# Substitutions at the interface of a nanobody and a glutaredoxin

The starting design was a nanobody (VHH) of 112 residues, modelled with its CDR2 loop lying along a strand of a glutaredoxin from Spirochaetota. Every structure and binding effect described here was computed rather than measured. Numbering is sequential along each chain, not by an antibody scheme.

Target: MWGKKTKQPQGSPLESIPFTTVEGHQATQPLTVFALSTCGFCRRAITFLNDSGVAYRYVYMDKLDKPSQDAVRAYVKQTFHTMLSYPFLCIGEDDYLTGFIRASWEKELGNG

Starting design: EVQLVESGGGLVQAGGSLRLSCVASGITISDYRLAWYRQPPGNERDWVATIGRYTINYADSVKGRFTVSRDNAKNTLYLQMNSLEPEDTATYYCWDHRHGIWGQGTLVTVSS

The site was acidic. Binder R53 and R98 formed salt bridges with target E108 and D94, respectively, and binder H97 hydrogen-bonded to target E93. In CDR2, Y54, T55 and N57 lined target D95 and Y96, while R33 in CDR1 reached the target backbone and framework W47 rested against target H81.

## Trial 1: R33A+T55Y

Binder R33 had hydrogen-bonded to the backbone of target T79 and E93, and binder T55 to target D95. With R33A+T55Y, predicted affinity decreased. No reliable pose emerged, although alanine could not have supplied arginine's side-chain hydrogen bonds.

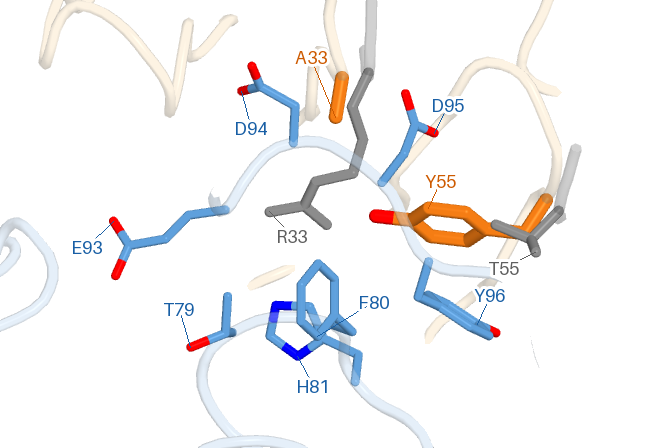
R33A+T55Y near target T79, E93 and D95, with old side chains gray, new ones orange and target residues blue. Throughout, dashed lines are the polar contacts of just the one model drawn; the text goes by what most predictions agree on, which may be fewer bonds.

## Trial 2: R53Y+T55R+R98N

These substitutions replaced the arginines paired with target E108 and D94, and the threonine bonded to target D95. The variant ranked far worse than the starting design. Its placement was uncertain, but losing the salt bridges was a plausible cause.

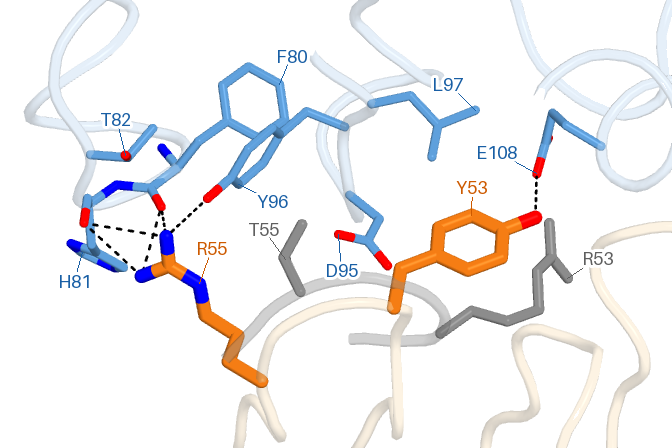
R53Y+T55R beside target D95, Y96 and E108.

## Trial 3: G52Y+Y54W

Binder G52 had only grazed target D95, whereas binder Y54 lay against target I91, D95, L97 and E108. G52Y+Y54W came out far behind in the prediction. No dependable pose was found; a ring in place of glycine may have crowded the loop.

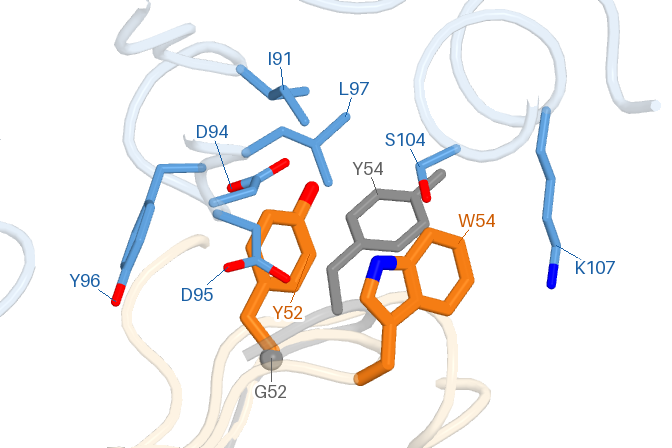
G52Y+Y54W overlaid on the earlier pose, near target D95 and L97.

## Trial 4: R33H+T55D

Histidine replaced the arginine lying across target D94, and aspartate the threonine bonded to target D95. Predicted affinity decreased sharply. The geometry was unresolved, but a more negative binder probably suited this acidic patch poorly.

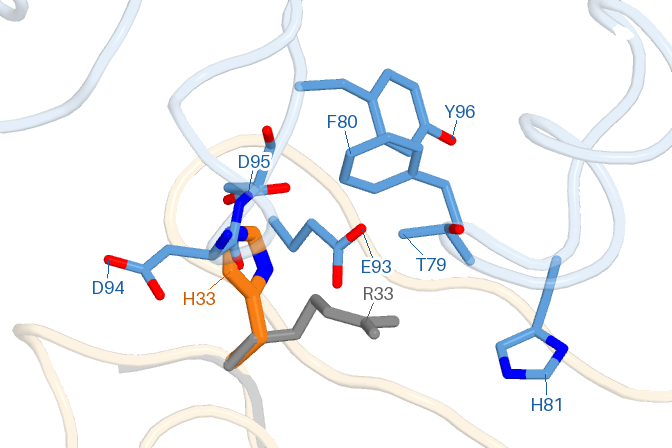
R33H overlaid on the earlier pose, near target T79, E93 and D94.

## Trial 5: Y54W+T55N

Binder Y54 had hydrogen-bonded to target E108, and binder T55 had leaned on target Y96. Y54W+T55N ranked far better and became the current lead.

The tryptophan kept the hydrogen bonds to target D95 and E108, left target I91, and reached S104 and K107 on the target helix. The asparagine retained a bond to target D95 and added bonds to the side chain and backbone of target Y96. A broader ring and an amide able to both donate and accept hydrogen bonds may each have helped, but their contributions were not separated.

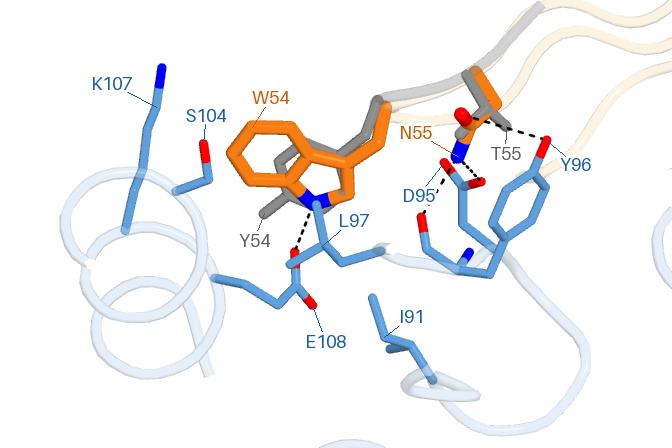
Y54W+T55N against target D95, Y96, S104, K107 and E108.

## Trial 6: W54R+N57S+H97R

This trial altered the tryptophan against the target helix, the asparagine bonded to target Y96 and the histidine touching target E93. The prediction put it far behind the current lead, without a trustworthy pose. Arginine may have been a poor substitute for the broad aromatic surface.

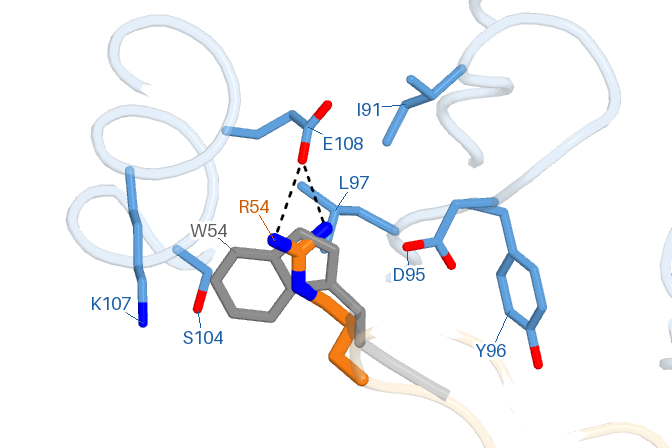
W54R near target L97, K107 and E108.

## Trial 7: R33W

In the current lead, binder R33 hydrogen-bonded to target H81 and the backbone of target T79. R33W alone caused a large decrease in predicted affinity. The tryptophan contacted target I91, D94 and D95 but made neither of those bonds, and binder N57 lost its bond to target Y96. The position appeared to need arginine's charge and reach more than bulk.

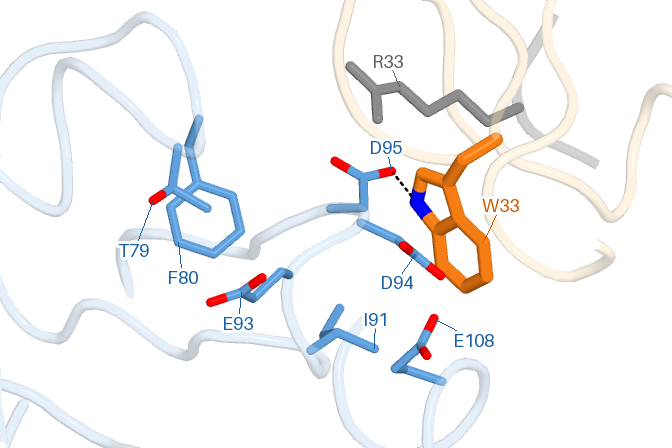
R33W among target T79, I91, D94 and D95.

## Trial 8: T50M

Binder T50, in CDR2, had made only glancing contact with target H81. With T50M, predicted affinity increased, and the substitution was carried forward. Methionine settled against target F80 and H81, and binder N57 gained a hydrogen bond to the backbone of target F80. The longer, flexible, nonpolar side chain probably filled space that threonine could not reach.

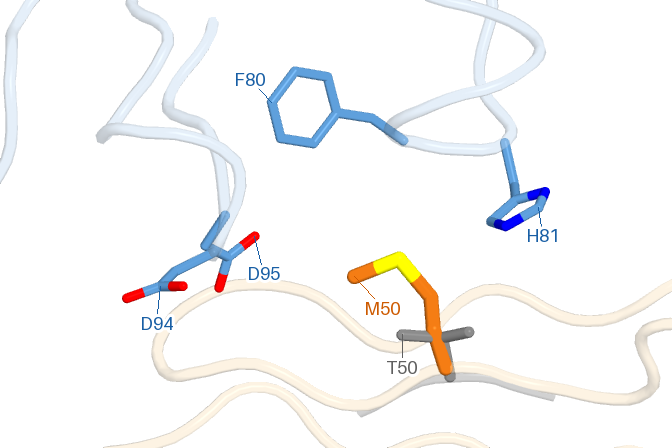
T50M beside target F80 and H81.

## Trial 9: M50T+N55S+N57S

Shorter residues replaced the methionine against target F80 and H81 and both asparagines bonded to target Y96. The result ranked far worse and could not be placed reliably. The smaller side chains may have fallen short of their partners.

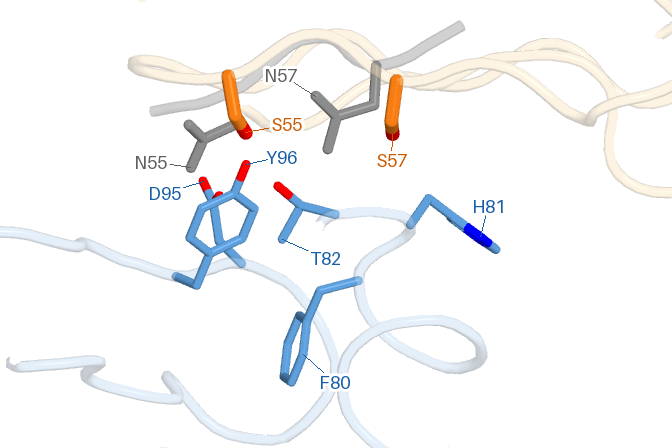
N55S+N57S near target F80, D95 and Y96.

## Trial 10: H99R

Binder H99, in CDR3, had no persistent contact with the target. H99R left predicted affinity essentially unchanged and was not retained. The arginine also found no stable partner, which likely explained the neutral result.

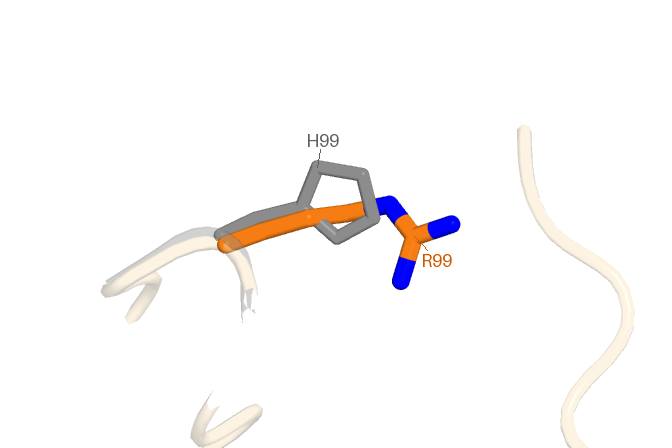
H99R with the old binder overlaid on the new pose and no target residue close enough to draw.

## Trial 11: R33N+R98N

Binder R33 and R98 had both met target D94, the latter through a salt bridge. Changing both to asparagine greatly decreased predicted affinity. The amides hydrogen-bonded to target D94, but position 33 lost its bonds to target T79, H81 and E93, and binder M50, N55 and H97 each lost an interaction. Short neutral groups apparently could not replace long charged ones.

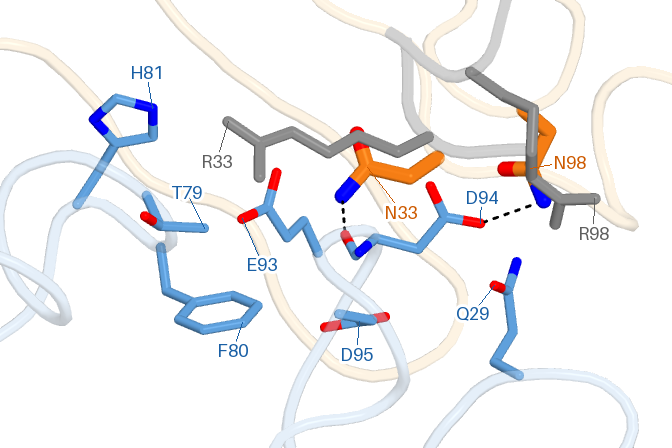
R33N+R98N around target T79, E93 and D94.

## Trial 12: R33T+N55A+N57W

Binder R33, N55 and N57 had all hydrogen-bonded to the target backbone, including at target T79, Y96 and F80. R33T+N55A+N57W fell far behind in the prediction. Its pose was indeterminate, though disruption of that polar network was a likely cost.

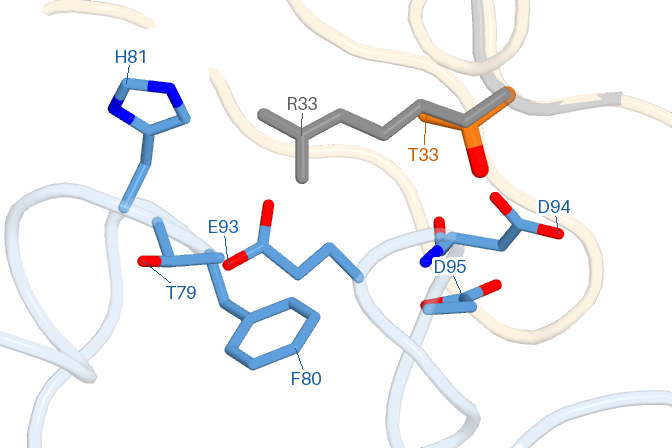
R33T overlaid on the earlier pose, near target T79, H81 and E93.

## Trial 13: R53K+N55I+R98H

These substitutions changed the arginines paired with target E108 and D94, and the asparagine bonded to target D95 and Y96. The design ranked far worse, with no clear binding geometry. Isoleucine's side chain cannot hydrogen-bond and histidine is mostly neutral, so either might have contributed.

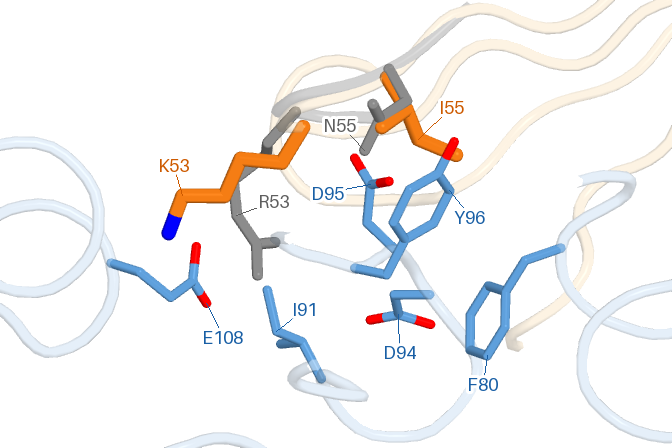
R53K+N55I overlaid on the earlier pose, near target D95, Y96 and E108.

## Trial 14: M50Y+G52N+W54I

Binder M50 had touched target F80 and H81, binder G52 had skirted target D94 and D95, and binder W54 had spanned strand and helix. Predicted affinity decreased steeply with M50Y+G52N+W54I. Without a credible pose, the contacts could not explain the result.

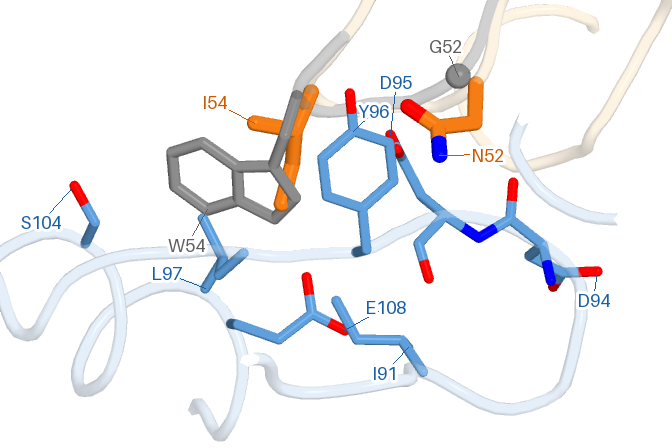
G52N+W54I overlaid on the earlier pose, near target D95, L97 and E108.

## Trial 15: R33S+H97R+R98Y

Binder R33, H97 and R98 had together engaged target E93 and D94. R33S+H97R+R98Y came out behind in the prediction.

The pose shifted, with new salt bridges from binder R97 to target E93 and from binder R53 to target D94. The serine bonded to the backbone of target D94, and the tyrosine met target Q29. These gains apparently did not offset losing the original arginine interactions and the contact between binder M50 and target F80.

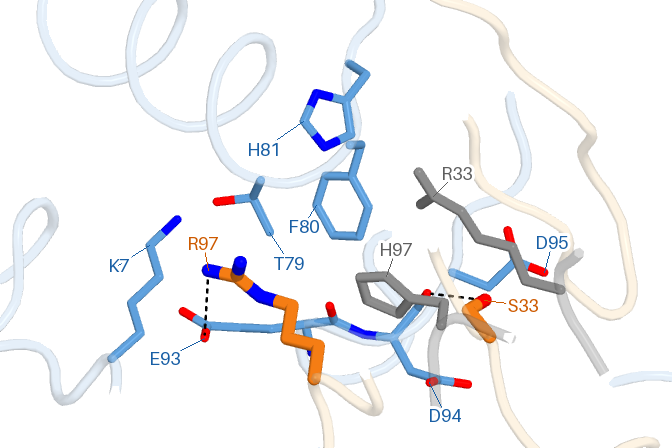
R33S+H97R near target T79, E93 and D94.

## Trial 16: G52A+N55P+R98V

Binder G52 had brushed the target strand, binder N55 had bonded to target D95 and Y96, and binder R98 had paired with target D94. G52A+N55P+R98V ranked far worse. Its placement remained unclear; proline may have distorted CDR2, and valine could form no salt bridge.

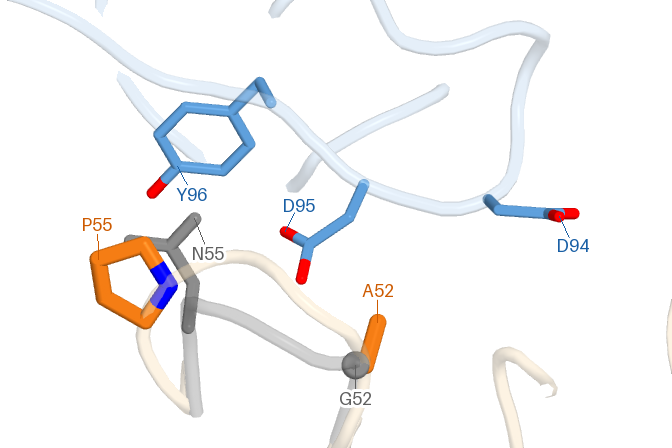
G52A+N55P overlaid on the earlier pose, near target D94, D95 and Y96.

## Trial 17: D31N+G52A+H99R

Binder D31 and G52 had only marginal contact with the target strand, and binder H99 had no consistent partner. D31N+G52A+H99R came out ahead in the prediction and became the current lead.

The alanine nestled against target D95, while binder N31 and R99 made no lasting contact. Binder H97 gained a bond to the backbone of target E93, although the bonds from binder R33 to target H81 and from the binder N55 backbone to target D95 disappeared. A snug methyl group or a more positive charge near the acidic site could have helped, though H99R alone had been neutral.

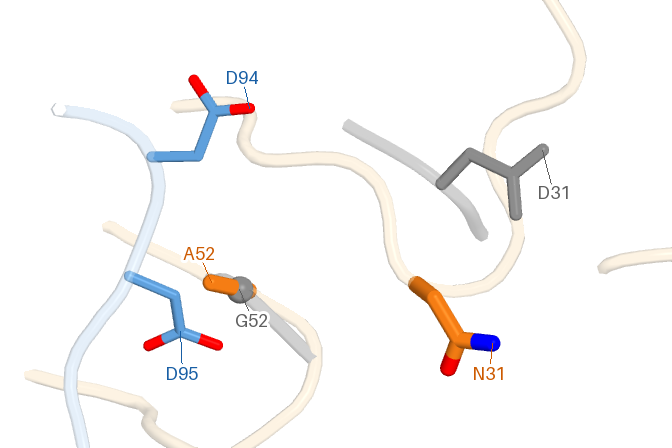
D31N+G52A near target D94 and D95, with the old binder overlaid on the new pose.

## The design carrying D31N+T50M+G52A+Y54W+T55N+H99R

This was the best design overall, ranking far better than the start, with a confidently predicted interface.

Final design: EVQLVESGGGLVQAGGSLRLSCVASGITISNYRLAWYRQPPGNERDWVAMIARWNINYADSVKGRFTVSRDNAKNTLYLQMNSLEPEDTATYYCWDHRRGIWGQGTLVTVSS

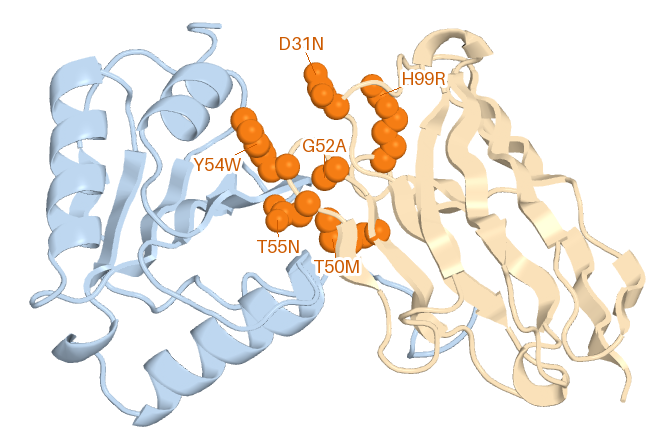
The whole final complex, with the target pale blue, the binder pale orange and side chains that differ from the start as orange spheres.

The predictions favored a binder that met the target's acidic residues with arginines at positions 33, 53 and 98. Every replacement of these ranked worse, although only position 33 was tested alone. In CDR2, they favored methionine at 50 against target F80 and H81, a small residue at 52, tryptophan at 54 across strand and helix, and asparagines at 55 and 57 bonding to target Y96. Binder W47 and H97 completed the interface at target H81 and E93.

The features to avoid, inferred mostly from combined substitutions, were added negative charge, side chains larger than alanine at binder position 52, loss of the aromatic ring at 54, and loss of the amides at 55 and 57.